# ParE toxin and a nanobody: substitution trials

Target, the archaeal ParE toxin (possibly one domain of it): MASGDQKFEVFLSDDALAALNGLDKPLRERVKKRLEALAMLRPARTLKKHPDVWVLEIGDYRALYLINKVAKTRTVFFIGSHKG

Starting binder, a nanobody: DVQLVESGGGLVQPGGSLRLSCAYSGSSFSFMIVDWYRQAPGKERELVAGILFARDIPADSTNYADSVKGRFTISRDSAKNTVYLQMNSLKPEDTAVYYCNAVLYMGVNEDDYWGQGTQVTVSS

In silico complex, binder last:
């Protein structure tokens, strides 16, 4: 199993970064910690209609990201409340 | 609310080309997923092509049904709030009503929106 041995560089789009920085500090730090885990995390879920779009669940929030296996990057392009 | 308006359908001979447009209204979206579906008479609606794009990510994520790969291309022009479906090498089996569908986050729920459809007829 190779996914746990691979390290990816994690980037946030400008919009994802703005969303992260808009969170209250305790929540922002919790979300940041989960996003840092994307460097080593085994991807598990995609959007139903878009199997190239990956989902990280963070409590009531989710982060959407793309994986580039050649560049070894994971780019978070959306962070938002799953329930508002 | 978001409104979607398809255009560009019509009658074309086999081997011909058409470009469909899906114009969307609304603003303040950090990302958008727009899919093209089609439905022929007596058949279920099927996914043709989809595109995901975000305001500040340079590369779009696209996907295609196997039956259209190499012939159809989905693209967008966000300055015009429009997604395009370029359809080349059209075949009679491509005859259908084509619908665009947008998936957005609008508050607490992920909602999808549908256009009214545009007819594409490929006659032999």
């Amino acid at each position: 199993m190779a996914s746990g041995d691979q390290k990816f560089e994690v980037f946030l789009s400008d919009d994802a970064l703005a969303a992260l920085n808009g969170l209250d500090k305790p929540l922002r730090e919790r979300v940041k910690k989960r996003l840092e885990a994307l460097a080593m995390l085994r991807p598990a879920r995609t959007l139903k209609k878009h199997p190239d779009v990956w989902v990280l669940e963070i409590g009531d929030y989710r982060a959407l990201y793309l994986i580039n296996k050649v560049a070894k990057t994971r780019t978070v392009f959306f962070i938002g409340s799953h329930k508002g | 609310d978001v409104q979607l308006v398809e255009s560009g359908g019509g009658l074309v001979q086999p081997g011909g080309s058409l470009r469909l447009s899906c114009a969307y209204s609304g603003s303040s979206f950090s990302f958008m997923i727009v899919d093209w579906y089609r439905q022929a008479p007596g058949k279920e609606r099927e996914l043709v092509a989809g595109i995901l794009f975000a305001r500040d990510i340079p590369a779009d994520s696209t996907n295609y049904a196997d039956s259209v790969k190499g012939r159809f291309t989905i693209s967008r022009d966000s300055a015009k709030n429009t997604v395009y479906l370029q359809m080349n090498s059209l075949k009679p089996e491509d005859t259908a009503v084509y619908y665009c569908n947008a998936v957005l986050y609008m508050g607490v729920n992920e909602d999808d929106y549908w256009g009214q459809g545009t007819q594409v007829t490929v006659s032999s």

Numbering runs sequentially along each chain, not by an antibody scheme. ParE is the toxin half of a toxin–antitoxin pair. The target surface discussed here centers on strands bearing L64, L66, F77 and F78. Around this nonpolar patch lie acidic D14 and D15 on a helix, and a loop with K49, H50, D52 and V53.

Whether a substitution helps, hurts or leaves binding alone was decided by computation, as were all the structures; nothing here was measured. The starting binder had no placement on the target that the model trusted, so its contacts cannot be listed.

## Trial 1: I57Q

I57 sits in the binder's CDR2. This substitution trades a nonpolar side chain for a polar amide of similar length. The I57Q variant was predicted to engage the target less strongly than the current lead, which remained the starting binder. It had no trusted placement either, so contacts cannot explain the result; lost nonpolar surface is one possibility.

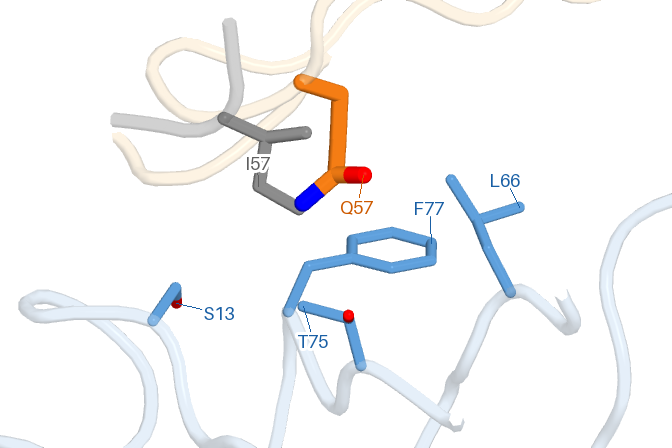
Close-up of I57Q, old side chain gray and new one orange, with target residues S13, L66, T75 and F77 in blue. These views use one predicted model apiece and draw its polar contacts as dashes; the text counts only contacts that most of the models share.

## Trial 2: S30L/G50E/D56T

S30 is in CDR1; G50 and D56 are in CDR2. Together the substitutions added a nonpolar side chain at 30, moved an acid to 50 and removed one at 56. The model suggested that S30L/G50E/D56T left affinity for the target lower than before, and the start stayed in the lead. No reliable pose emerged, and the three effects cannot be separated.

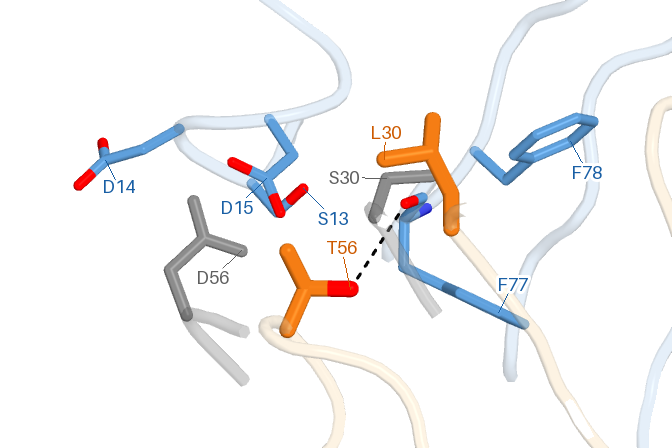
Close-up of S30L and D56T, with target residues S13, D14, D15, F77 and F78.

## Trial 3: G50F/L52D/R55K

All three positions lie in CDR2. G50F added an aromatic ring, L52D put a charge in place of a nonpolar side chain, and R55K kept its positive charge. For the binder carrying all three, the association with the target was predicted to be disfavored relative to the current lead, which was unchanged. Again there was no dependable placement. L52D is the most drastic change in character, but nothing isolates it.

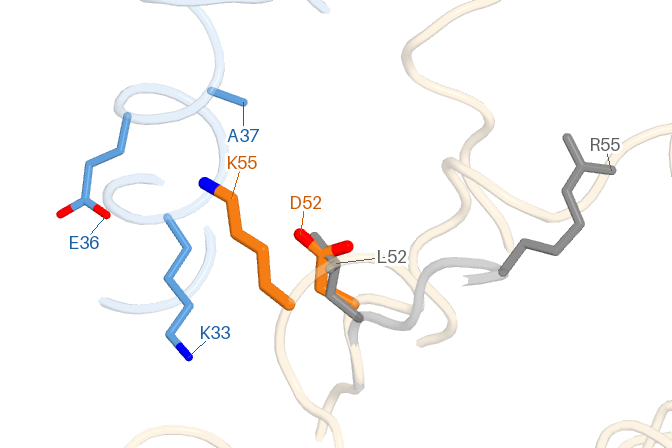
Close-up of L52D and R55K, the old binder laid onto the new pose, with target residues K33, E36 and A37.

## Trial 4: D56N

D56N, in CDR2, removes a negative charge while nearly preserving size. If I had to sum up its predicted effect on binding in a word, it'd be worse. The starting binder was kept. Without a trusted pose before or after, the contacts offer no reason.

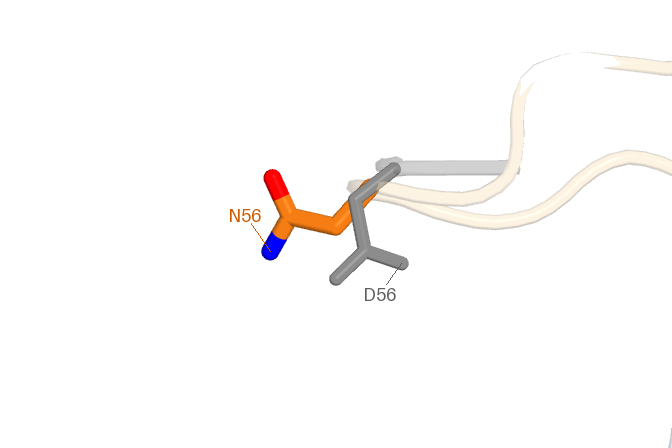
Close-up of D56N, the old binder laid onto the new pose, with no target residue close enough to be drawn.

## Trial 5: S30E/F31H/G50D

Here two acids entered, at CDR1 position 30 and CDR2 position 50, while F31 in CDR1 gave way to the smaller, more polar histidine. After S30E/F31H/G50D, the binder was predicted to hold on to the target more loosely than the current lead, still the start. The model found no reliable pose. Added negative charge could be unwelcome near D14 and D15, but that is a guess about three joined changes.

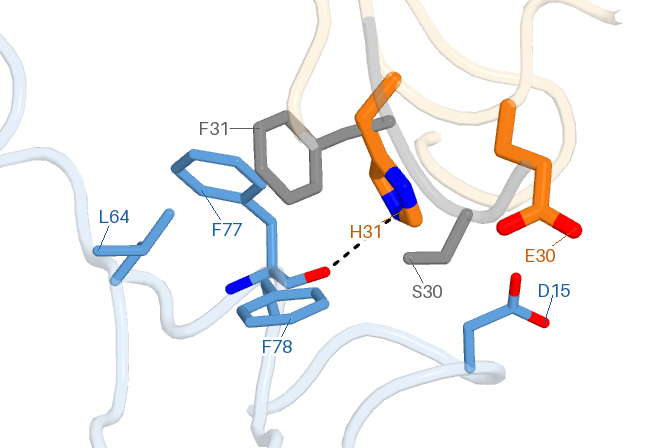
Close-up of S30E and F31H, with target residues D15, L64, F77 and F78.

## Trial 6: A54P

A54 is a small CDR2 residue. Proline is larger, still nonpolar, and restricts the backbone. One would expect the A54P variant, on the model's evidence, to bind the target far more tightly than the current lead. It became the new lead, now with a confident pose in which P54 lies against target F77. A stiffer loop may contribute, since that one contact hardly accounts for so large a gain.

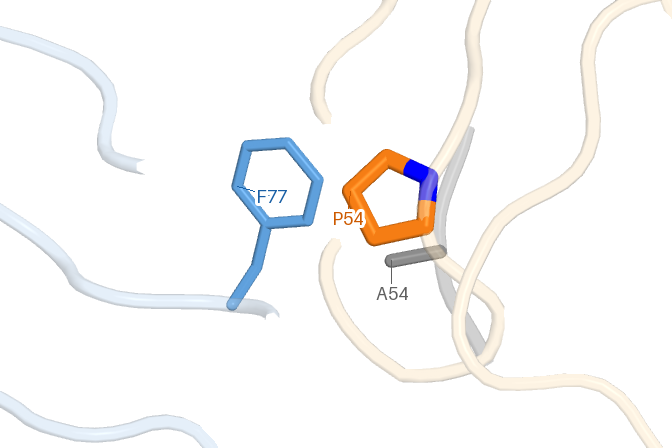
Close-up of A54P, with target residue F77.

## Trial 7: D56N

The same substitution was now made beside P54. In the lead's model, D56 hydrogen-bonded to S13 and to the backbone of D14 and D15, and packed against D15, despite sitting near two like charges. The D56N variant was predicted to engage the target far less strongly than the current lead, so D56 stayed. The confident pose vanished. Asparagine can also hydrogen-bond, so the loss suggests that the charged acid itself matters, though the contacts do not show why.

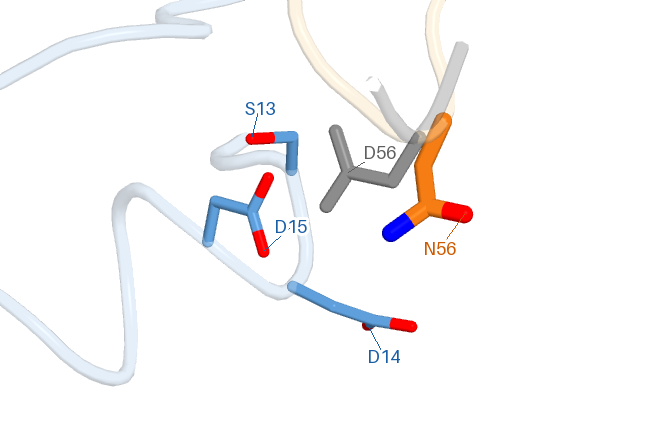
Close-up of D56N, with target residues S13, D14 and D15.

## Trial 8: A59Y

A59, at the far end of CDR2, made only marginal contact with L66. The model suggested that A59Y left affinity for the target higher than before, and it joined A54P in the lead. Y59 packed against L66 and D52 and hydrogen-bonded to D52. Tyrosine probably suits this spot because it offers both an aromatic ring and a polar hydroxyl.

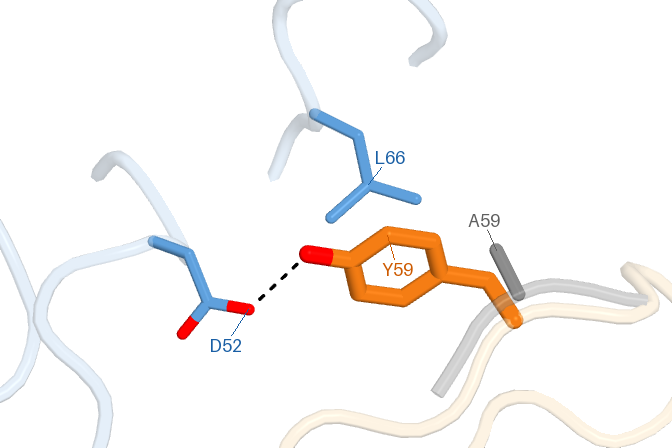
Close-up of A59Y, with target residues D52 and L66.

## Trial 9: R55Y

R55, in CDR2, formed a salt bridge with target D15. For the binder carrying R55Y, the association with the target was predicted to be strongly disfavored relative to the current lead, which kept its arginine. Y55 only grazed D15. Elsewhere, the binder's D35 gained a salt bridge with K49, and its Y105 packed against and hydrogen-bonded to R62. These gains did not compensate, probably because tyrosine cannot replace the positive charge facing D15.

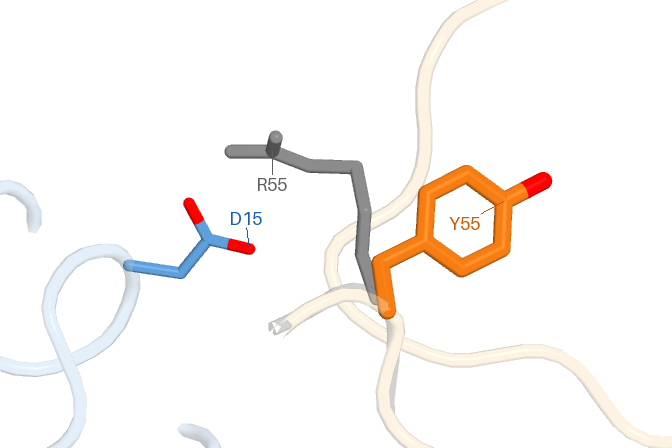
Close-up of R55Y, with target residue D15.

## Trial 10: M106W

M106, in CDR3, had only slight contact with F78. If I had to sum up the predicted effect of M106W on binding in a word, it'd be neutral, and it was not adopted. W106 touched F78 just as lightly, so the larger ring apparently found little extra surface to cover.

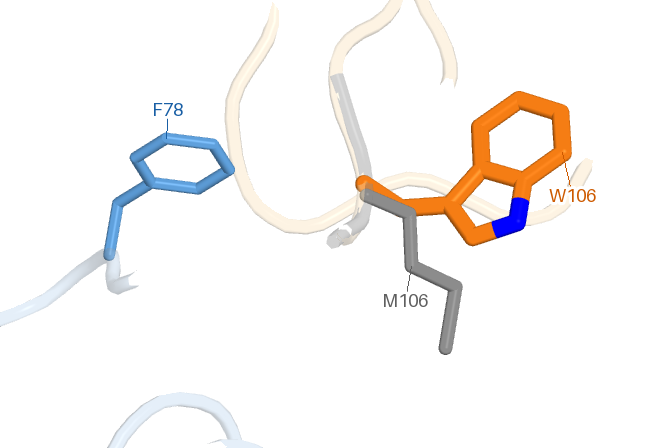
Close-up of M106W, with target residue F78.

## Trial 11: G50L/G107S/V108T

G50 in CDR2 lightly touched H50. In CDR3, G107 brushed F78 through S81, and V108 packed against S81. After G50L/G107S/V108T, the binder was predicted to hold on to the target far more loosely than the current lead, which was retained. L50 did pack against K49 and H50, but S107 and T108 made only slight contacts, with H82 and G84. Hydrogen bonds from S61 and N63 to H50 also disappeared. Those losses may explain the drop, though no single substitution can be blamed.

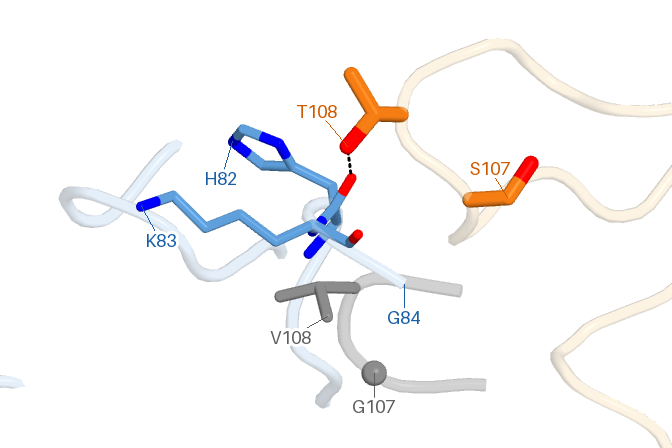
Close-up of G107S and V108T, the old binder laid onto the new pose, with target residues H82, K83 and G84.

## Trial 12: S30D/I33S/L52I

In CDR1, S30 packed against F78 and I33 lightly touched H50; in CDR2, L52 packed against H50, V53 and F77. One would expect the S30D/I33S/L52I variant, by the model's reckoning, to bind the target far more weakly than the current lead, which stood. No trusted pose remained. Two substitutions put polar groups near a largely nonpolar patch, a plausible cause, but the trio was not split.

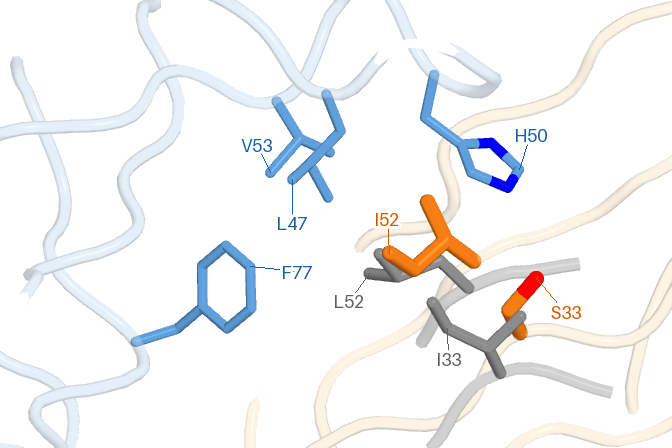
Close-up of I33S and L52I, with target residues L47, H50, V53 and F77.

## Trial 13: F31L/L52V/R55I

F31 packed against L64, F77 and F78; L52 against H50, V53 and F77; R55 held its salt bridge with D15. The F31L/L52V/R55I variant was predicted to engage the target far less strongly than the current lead, which was unchanged. The pose shifted. L31 kept only F77, V52 lost F77, and I55 had no steady target contact. S30 and I33 gained contacts, while I57 lost its packing on S13 and Y59 its packing on D52. Smaller side chains and a missing charge fit the result, but their shares are unknown.

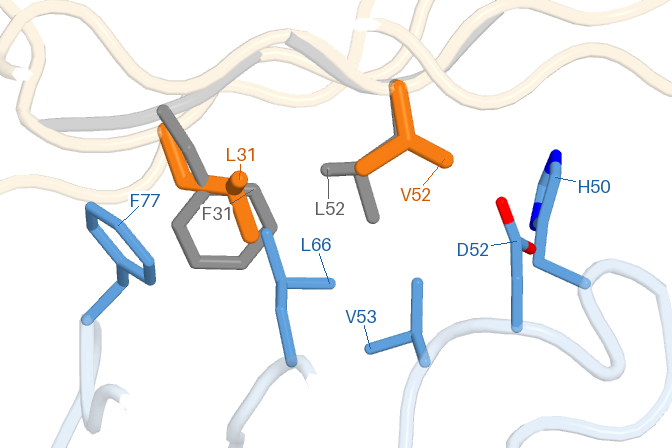
Close-up of F31L and L52V, the old binder laid onto the new pose, with target residues H50, D52, V53, L66 and F77.

## Trial 14: D56I

In this lead D56 packed against D15 and hydrogen-bonded to the backbone of D14 and D15. The model suggested that D56I left affinity for the target far lower than before, and the aspartate was kept. The confident pose was lost. Isoleucine's side chain cannot form those hydrogen bonds, which is the likeliest reason.

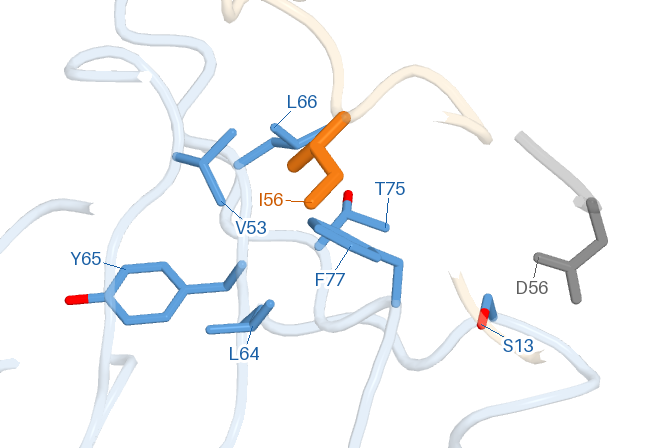
Close-up of D56I, the variant laid onto the earlier design's pose, with target residues S13, V53, L64, Y65, L66, T75 and F77.

## Trial 15: L52F

L52 packed against H50, V53 and F77. For the binder carrying L52F, the association with the target was predicted to be strongly disfavored relative to the current lead, so leucine remained. No reliable pose survived. Phenylalanine is also nonpolar, which points to size or shape: the ring may be too bulky here.

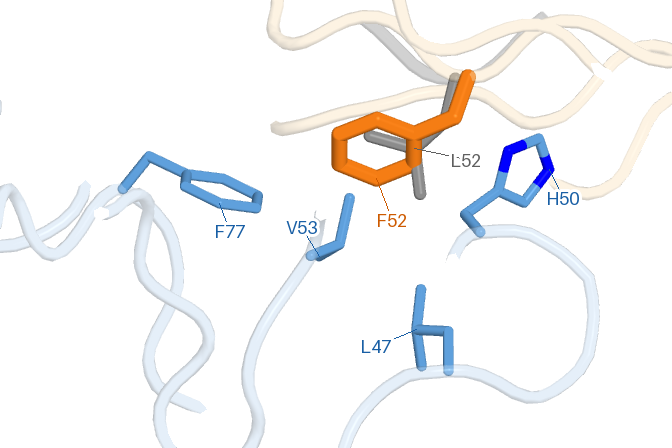
Close-up of L52F, with target residues L47, H50, V53 and F77.

## Trial 16: G50S/G107Q/N109G

G50 lightly touched H50, G107 brushed F78 through S81, and N109, in CDR3, had no steady target contact. If I had to sum up the predicted effect of G50S/G107Q/N109G on binding in a word, it'd be better. All three joined A54P and A59Y in the lead. S50 hydrogen-bonded to H50; Q107 packed against A19 and paired backbone to backbone with S81; G109 grazed S81. D35 gained a salt bridge with K49, while Y59 lost its packing on D52 and N63 its hydrogen bond to H50. The added polar contacts probably outweighed those losses, but credit belongs to the set.

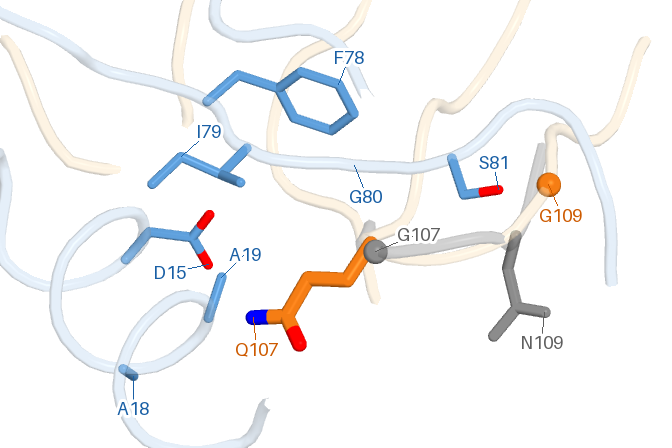
Close-up of G107Q and N109G, with target residues D15, A18, A19, F78, I79, G80 and S81.

## Trial 17: I57L

I57 packed against S13 and F77. After I57L, the binder was predicted to hold on to the target about as tightly as the current lead, which was left as it was. L57 packed against the same two residues, as might be expected from a nonpolar side chain of equal size.

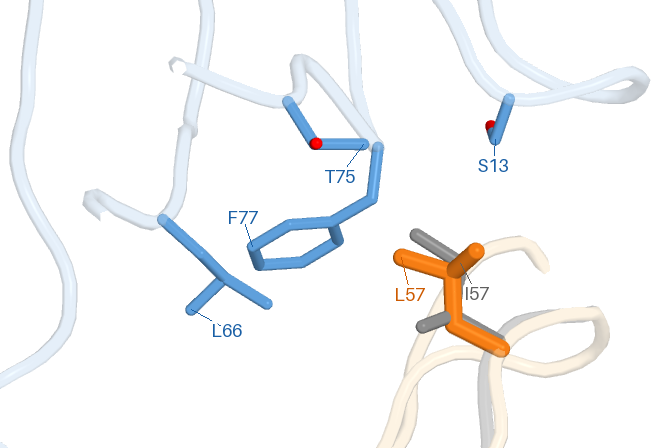
Close-up of I57L, with target residues S13, L66, T75 and F77.

## The final design

The best design overall was the one from trial 16, carrying G50S/A54P/A59Y/G107Q/N109G. It was predicted to bind far better than the start, with a confident interface.

Final binder: DVQLVESGGGLVQPGGSLRLSCAYSGSSFSFMIVDWYRQAPGKERELVASILFPRDIPYDSTNYADSVKGRFTISRDSAKNTVYLQMNSLKPEDTAVYYCNAVLYMQVGEDDYWGQGTQVTVSS

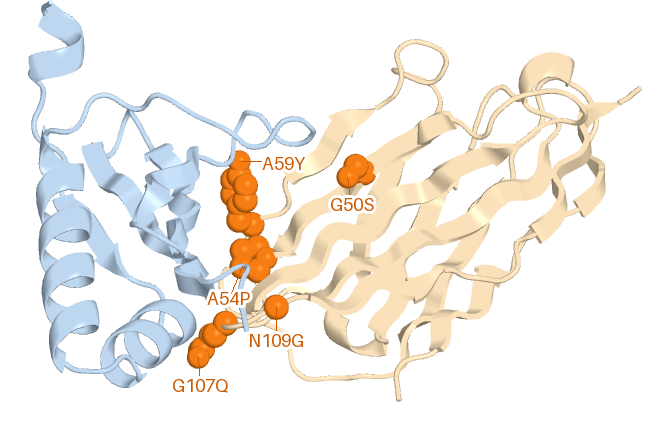
The whole final complex, target pale blue and binder pale orange, with side chains that differ from the start as orange spheres.

## What this target wants from a binder

The predictions favor a CDR2 that covers F77 with nonpolar side chains. Proline at 54 brought the largest gain. Leucine at 52 looks closely fitted: phenylalanine alone failed, and aspartate, isoleucine and valine each sat in losing combinations. Position 57 accepted leucine as readily as isoleucine, while glutamine did worse in the starting binder. F31, against L64, F77 and F78, is worth keeping, though its replacements were never tested alone.

Charge matters at the edge. Aspartate at 56 is favored beside the backbone of D14 and D15, and both asparagine and isoleucine lost there. Arginine at 55 is favored over tyrosine, plausibly for its attraction to D15, although that salt bridge is not among the final model's listed contacts. Tyrosine at 59 is favored for reaching L66 and D52.

Around H50 and S81, small or polar residues at 50 and 107 look promising, but serine and glutamine there were tested only together, along with N109G. Bulky or acidic residues at 50 appeared only in losing sets, so caution is sensible, not certainty. A larger ring at 106 seems to add nothing. Above all, the predictions advise against disturbing L52, R55 or D56 in exchange for new contacts elsewhere.